The target is an Apea-like HEPN domain-containing protein from Bacillota.

Target sequence: MRKGERAFFLSEYNDSIVYIQTSFEIFISDFVKKYYEINKLLDSEKIKDILDCGYKNIINDHLLKIIEKLNLEYKEEIINCVSKYKDDYYPMRNKIVHEGKSYKERDAEEFKEIVSNAVRLITYGMHKATNDSFVSYFTTYNILSEELDIESIKDKYTIP

Starting binder sequence: MSEDDKELEKIYEEMLEEAESGLPPELIIAVAAFEADKKHPGDLEFFEKLEEVLKRFKKKVSQ

Predicted starting complex, target first:
């Protein structure tokens, strides 16, 4: 059975949220791992220790710090988007598992949207960065985004 | 068909299944690239072929 076939049943919005979160956590882990490896900042054992942490800690202590250090285009909007995910959307899995919360189609759609927006903003910023082997290596990730769409996406996370 | 070509077609089919399951295409593409890098570190030729698979996937899911 394909990994995603249960989430394909639209009446299982909780399963969709959990599946999207699991895949996004893989993205976060892979991004953080690759940053430390390609810049030769940490050995493999230290990277493993970092990635064994809870994902809220990985986001706060590593992903957001890397985004700030790289000074990516639309850095503040990226930080705002990832922080909104961490604060407002990341807790939804615990509510599903521990509180028995049932989410609706709109909730699953919003969860999907913020994850998509985070991925698009991060990959756009990496594509626009220059003269970094990490960036050059990930330029194909910008296949995801048309530049015309990025302005509307970042505007959702601009704080007046 | 090379072993790399078989792997690339498997990646493409898995990506289609993930999209049918509701994963955002943007996330699917990014994770596929990271996972391929783990298996083929520094292999620019494989990565060029992977780019074509990613473009094909994006076109397909945009239809």
């Amino acid at each position: 059975m394909r990994k995603g076939e249960r989430a394909f049943f639209l009446s299982e919005y909780n399963d969709s949220i959990v599946y999207i979160q699991t895949s996004f956590e893989i993205f976060i882990s892979d991004f953080v791992k690759k940053y430390y490896e390609i810049n030769k900042l940490l050995d493999s054992e230290k990277i493993k220790d970092i990635l064994d942490c809870g994902y809220k800690n990985i986001i706060n202590d590593h992903l957001l710090k890397i985004i700030e250090k790289l000074n990516l285009e639309y850095k503040e909007e990226i930080i705002n988007c990832v922080s909104k995910y961490k604060d407002d959307y990341y807790p939804m899995r615990n509510k599903i598992v521990h509180e028995g919360k049932s989410y609706k189609e709109r909730d699953a759609e919003e969860f999907k949207e913020i994850v998509s927006n985070a991925v698009r903003l991060i990959t756009y910023g990496m594509h626009k960065a220059t003269n970094d082997s990490f960036v050059s290596y990930f330029t194909t990730y910008n296949i995801l985004s048309e530049e015309l769409d990025i302005e509307s996406i970042k505007d959702k996370y601009t704080i007046p | 068909m090379s072993e790399d070509d078989k792997e690339l077609e498997k990646i493409y089919e898995e990506m289609l299944e993930e999209a049918e399951s509701g994963l955002p295409p943007e996330l699917i593409i990014a994770v596929a690239a990271f996972e391929a890098d783990k298996k083929h570190p520094g292999d620019l030729e494989f990565f060029e072929k992977l780019e074509e698979v990613l473009k094909r996937f994006k076109k397909k899911v945009s239809q």

Every structure and effect on binding described here is a computed prediction, not a measured result.

## Design 1: Asp37→Val

What does Asp37→Val do in the binder's second helix? It is predicted to weaken binding greatly, so the starting binder remains the template. Asp37 forms a salt bridge with target Lys34 and a hydrogen bond with target Tyr137. Valine can make neither, which may explain why the variant cannot be placed reliably on the target.

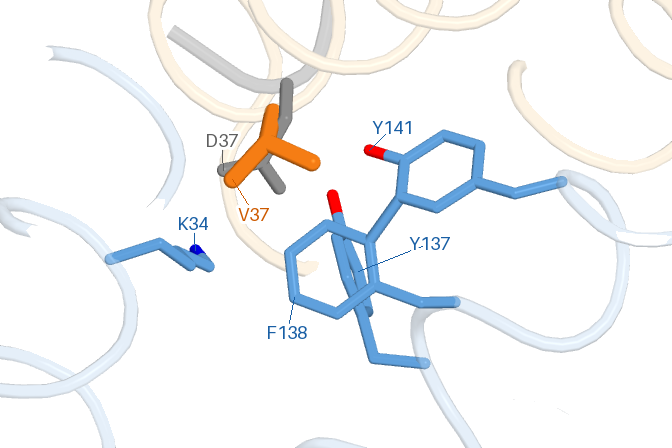
Asp37→Val, laid onto the template's pose near target Lys34 and Tyr137, with the old side chain gray, the new one orange and target residues blue. Each close-up shows one of several predicted models, with close polar atoms joined by dashes; a bond that most other predictions lack is treated as absent in the text.

## Design 2: Leu27→Met/Phe34→Tyr

How does the second helix take Leu27→Met/Phe34→Tyr? The design ranks far lower and is dropped. Met27 keeps leucine's contacts with target Ser23, Phe24 and Val119 but loses target Phe27. Binder Phe34 lies against target Phe27, Asp30, Phe31, Lys34 and Phe138, whereas tyrosine retains only Asp30. Hydrophobic packing thins at both positions, so either edit could be responsible.

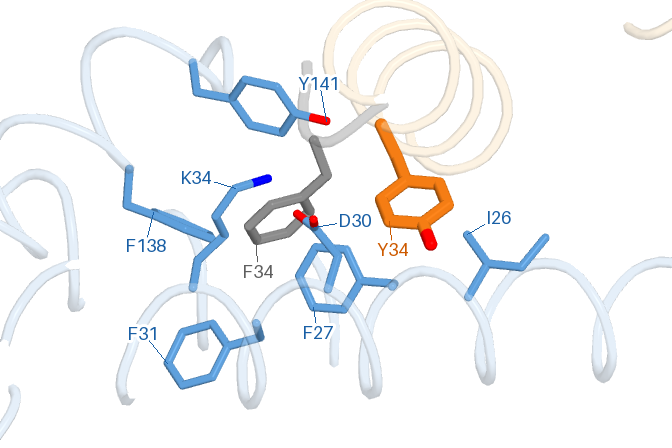
Phe34→Tyr beside target Phe27, Asp30, Phe31 and Phe138.

## Design 3: Lys38→Met

What follows from Lys38→Met, late in the same helix? Predicted affinity decreases sharply, and the template stays. Lys38 pairs with target Asp30, while methionine rests against target Lys33. The side chains are similar in length, so the lost charge is the likely cause.

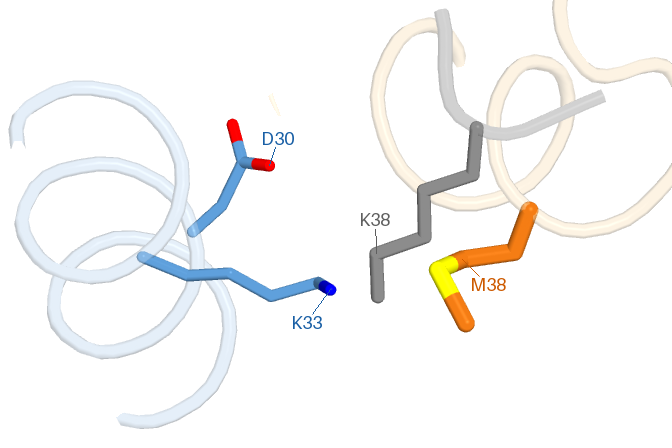
Lys38→Met with target Asp30 and Lys33.

## Design 4: Glu17→Val/Glu20→Phe

How does Glu17→Val/Glu20→Phe fare in the first helix? The calculation strongly disfavors it, and neither edit is kept. Glu17 makes a salt bridge with target Arg2, which binder Glu20 only grazes. With both replaced by hydrophobic residues, no dependable pose emerges. Losing the acidic partners of that arginine may be the reason, though the edits cannot be judged separately.

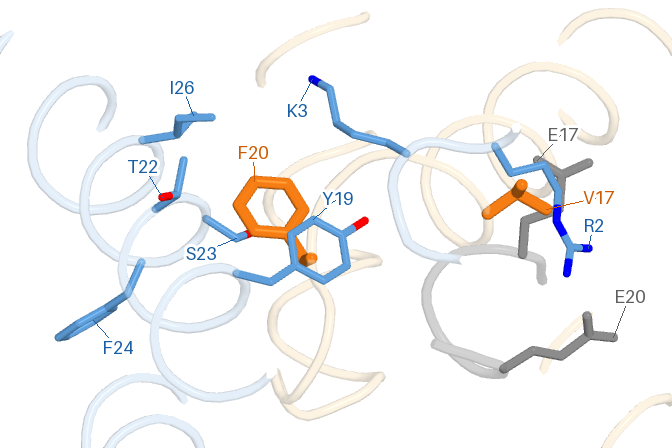
Glu17→Val/Glu20→Phe, laid onto the template's pose near target Arg2 and Tyr19.

## Design 5: Glu18→Ala/Phe34→Ile

What about Glu18→Ala/Phe34→Ile, spanning the first and second helices? It is predicted to strengthen binding and becomes the template. Ala18 settles against target Tyr19, which glutamate hardly reaches. Ile34 keeps target Phe27 and Asp30 but gives up Phe31, Lys34 and Phe138.

Elsewhere, binder Ser21 gains a backbone hydrogen bond to target Ser16, binder Ile29 meets target Ile143, and binder Phe47 meets target Val135. Other contacts go, including the backbone hydrogen bond from binder Gly22 to target Lys112. The smaller side chains may let the binder seat differently, but this design alone cannot divide the credit.

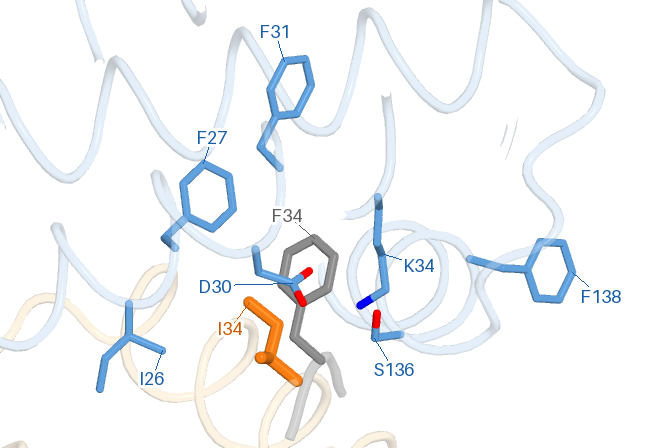
Phe34→Ile among target Phe27, Asp30, Phe31 and Phe138.

## Design 6: Ile34→Phe

What happens with Ile34→Phe while Ala18 stays? The design ranks far lower, so Ile34 is retained. Phenylalanine touches target Phe27 and Asp30 and adds Tyr137. However, binder Ala18 leaves target Tyr19, binder Ser21 loses its bond to target Ser16, and binder Glu35 comes close to the like-charged target Asp30. This comparison isolates position 34, where isoleucine seems to suit the overall fit better than a ring that touches more.

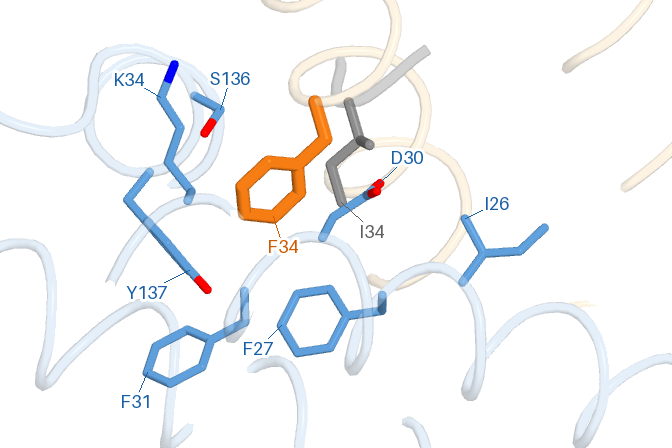
Ile34→Phe beside target Phe27, Asp30 and Tyr137.

## Design 7: Pro24→Asp

What is the effect of Pro24→Asp in the loop between the first two helices? It is predicted to weaken binding severely and is discarded. Pro24 nestles against target Ile20, Lys112 and Ser116, whereas the aspartate variant has no trustworthy pose. Proline probably stiffens the loop and offers Ile20 a nonpolar surface, and aspartate supplies neither feature.

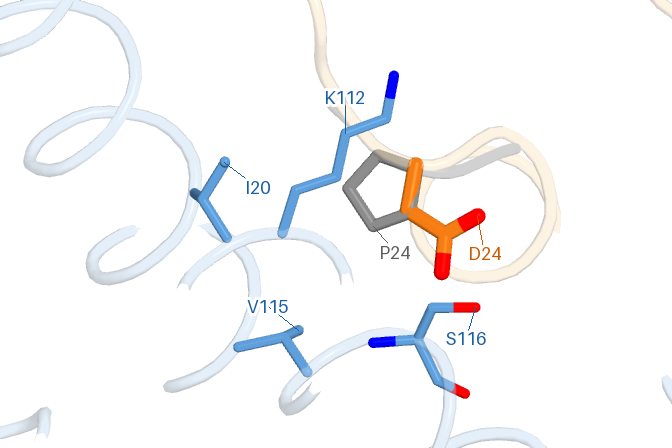
Pro24→Asp, laid onto the template's pose near target Ile20, Lys112 and Ser116.

## Design 8: Leu27→Met

How does Leu27→Met do by itself? Predicted affinity decreases steeply, and leucine stays. Methionine preserves the contacts with target Ser23, Phe24 and Val119 and adds target Phe27. Yet the first-helix contacts of Ala18 with target Tyr19 and Ser21 with target Ser16 disappear. The longer, more flexible chain may fit this hydrophobic patch only at a cost to the neighboring interface.

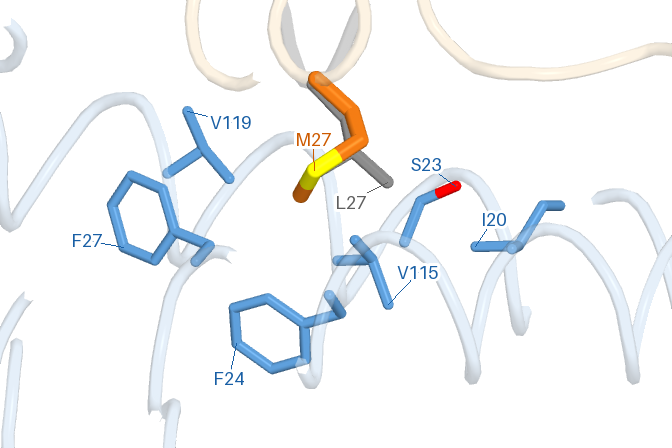
Leu27→Met among target Ser23, Phe24, Phe27 and Val119.

## Design 9: Leu23→Phe

Where does the loop edit Leu23→Phe rank? Far lower than the template, which stands. Phenylalanine keeps target Tyr19 and Ile20 and reaches Ser23, while binder Ser62 gains a hydrogen bond to target Glu147. Meanwhile, binder Ala18 and Ser21 both leave target Tyr19, and the bond to target Ser16 breaks. The bulkier ring plausibly nudges the end of the first helix away.

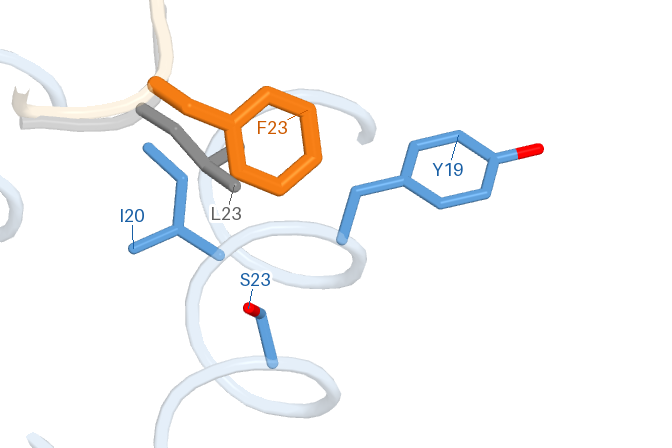
Leu23→Phe with target Tyr19, Ile20 and Ser23.

## Design 10: Ile34→Leu

What does the isomer swap Ile34→Leu change? The calculation disfavors it, so isoleucine remains. Both residues contact target Phe27 and Asp30, and the direct contacts therefore do not explain the difference. Binder Val31 trades target Ile26 for Phe27, and binder Gly22 regains its bond to target Lys112, while Ala18 and Ser21 lose target Tyr19 and Ser16, respectively. The position of the side-chain branch may influence how the whole binder sits.

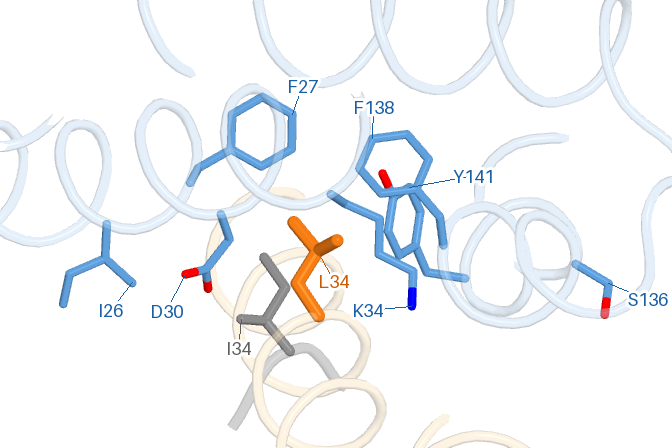
Ile34→Leu near target Ile26, Phe27 and Asp30.

## Design 11: Ile34→Leu/Lys55→Gln

What results from Ile34→Leu/Lys55→Gln, which also alters the third helix? It is predicted to weaken binding and is not adopted. Leu34 again touches target Phe27 and Asp30. Lys55 leans on target Ile143, but glutamine finds no lasting partner. The binder shifts, and its Glu26 parts from target Leu144. Since Leu34 alone also ranks lower, the decline cannot be pinned on Gln55.

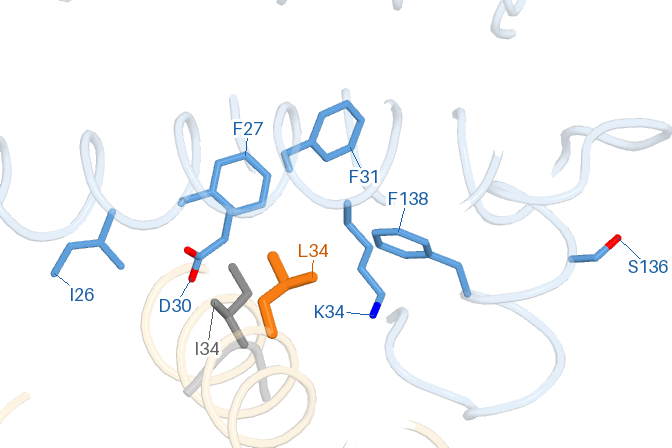
Ile34→Leu beside target Phe27 and Asp30.

## Design 12: Leu27→Ile

How is Leu27→Ile received early in the second helix? It ranks much lower, leaving the template unchanged. Isoleucine keeps target Ser23 and Phe24 but exchanges Val119 for Phe27. The first helix again loses the Ala18 contact with target Tyr19 and the Ser21 bond to target Ser16. As with methionine, hydrophobicity seems insufficient without leucine's shape.

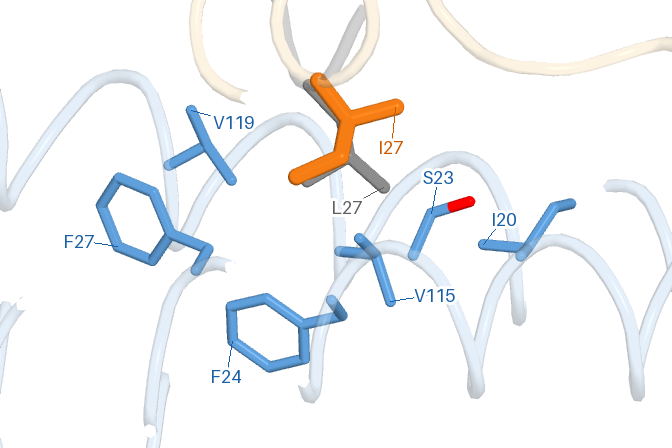
Leu27→Ile among target Ser23, Phe24, Phe27 and Val119.

## Design 13: Leu27→Pro

And Leu27→Pro at the same position? Predicted affinity decreases greatly, so this edit is also dropped. Proline loses target Phe24 and only brushes Ser23, Val115 and Val119. Binder Glu26 gains contact with target Val119, but binder Pro24 slips off target Ser116. The short ring probably underfills leucine's space and may also disturb the helix.

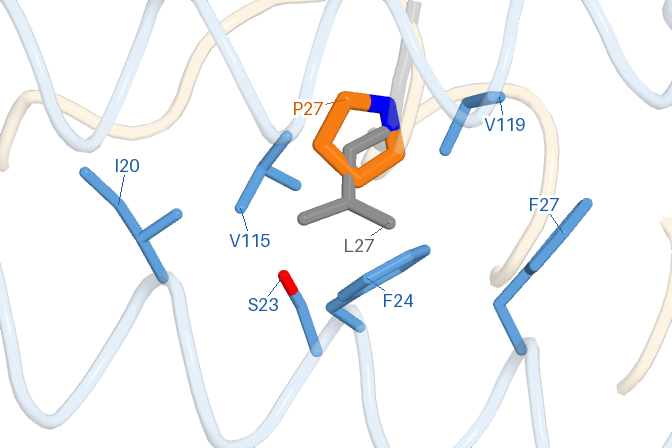
Leu27→Pro near target Ser23, Val115 and Val119.

## Design 14: Glu26→Arg

What does the charge reversal Glu26→Arg do in the second helix? It is strongly disfavored by the calculation, and glutamate is kept. Glu26 hydrogen-bonds to target Ser116 and forms a salt bridge with target Arg120. Arginine gives up both and puts its positive charge beside Arg120. That repulsion and the lost bonds apparently outweigh its new salt bridge to target Glu147 and hydrogen bond to the backbone of target Leu144.

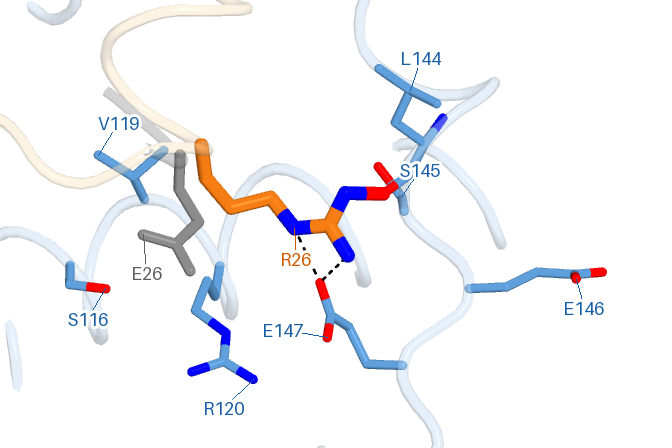
Glu26→Arg with target Ser116, Arg120, Leu144 and Glu147.

## Design 15: Ile29→Phe

How does Ile29→Phe, one turn further along, compare? Predicted affinity is essentially unchanged, and the template keeps Ile29. Phenylalanine holds target Ile143 and Leu144 but loses Thr140. Small gains and losses elsewhere may cancel: binder Glu26 meets target Val119, for example, while binder Lys58 no longer rests on target Ile143. This position appears to tolerate a larger hydrophobic residue without benefiting.

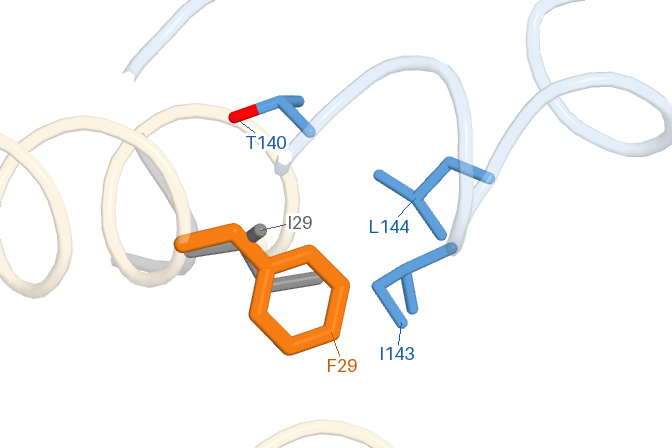
Ile29→Phe beside target Thr140, Ile143 and Leu144.

## Design 16: Glu51→Lys

What comes of Glu51→Lys in the third helix? The design ranks higher and becomes the template. Glu51 sits against target Thr139, whereas lysine only skims target Thr139 and Ile143. Binder Phe47 also loses Thr139, and binder Glu26 loses its salt bridge with target Arg120. These contacts do not explain the gain, though longer-range electrostatics could contribute.

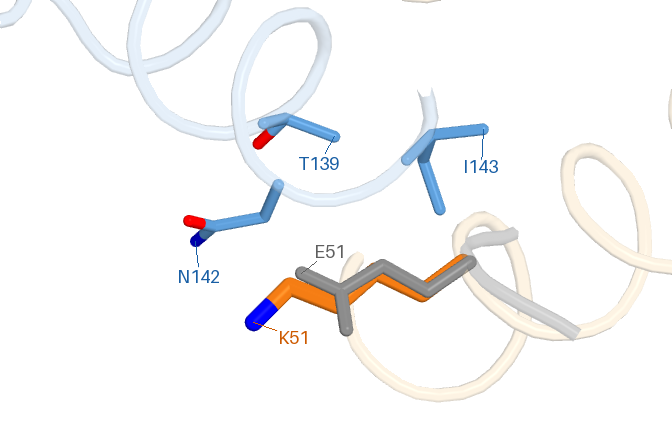
Glu51→Lys near target Thr139 and Ile143.

## Design 17: Glu26→Arg/Leu54→Phe

How does Glu26→Arg/Leu54→Phe affect the second and third helices? It is predicted to weaken binding greatly, and neither edit is kept. Arg26 again crowds the like-charged target Arg120, and glutamate's contacts with target Ser116 and Leu144 are gone. Leu54 lies against target Ile143, but phenylalanine makes no stable contact. The binder moves, and its Ile29, Ala33 and Phe47 lose target Ile143, Ser136 and Val135, respectively. Arg26 alone is very costly on the previous template, so the share due to Phe54 is unknown.

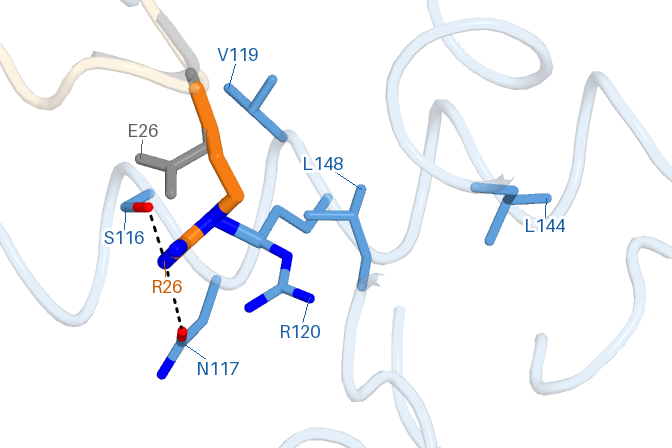
Glu26→Arg near target Ser116, Arg120 and Leu144.

## What the predictions favor

The best design is design 16, which carries Glu18→Ala/Phe34→Ile/Glu51→Lys. It ranks far higher than the starting binder, and its interface is predicted with confidence.

Final binder sequence: MSEDDKELEKIYEEMLEAAESGLPPELIIAVAAIEADKKHPGDLEFFEKLKEVLKRFKKKVSQ

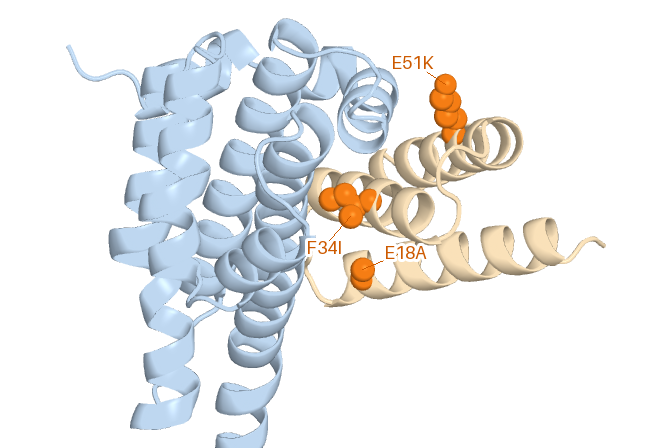
The final complex, with the target pale blue, the binder pale orange and the side chains that differ from the start as orange spheres.

The predictions favor hydrophobic side chains of particular shapes in the binder's loop and second helix: Leu23 against target Tyr19 and Ile20, Pro24 against target Ile20, Lys112 and Ser116, Leu27 against target Phe24 and Val119, and Ile34 against target Phe27 and Asp30. Position 29, facing target Ile143 and Leu144, accepts isoleucine or phenylalanine.

Around this core, they favor binder Glu26 by target Ser116 and Arg120, and binder Asp37 paired with target Lys34. Lys38 is preferred to methionine, at least in the starting binder. In the third helix, Leu54, Lys55 and Lys58 gather around target Ile143, with Lys58 also pairing with target Glu147, and lysine is preferred to glutamate at position 51.

The calculation disfavors a positive charge beside target Arg120, a charge in place of binder Pro24, and hydrophobic replacements for the binder's salt-bridging residues. It also disfavors aromatic rings at binder positions 23 and 34, and even close substitutes for Leu27 or Ile34. Those substitutions in the core often cost binder Ser21 its backbone hydrogen bond to target Ser16, which suggests that preserving the fit of the whole binder matters more than adding a local contact.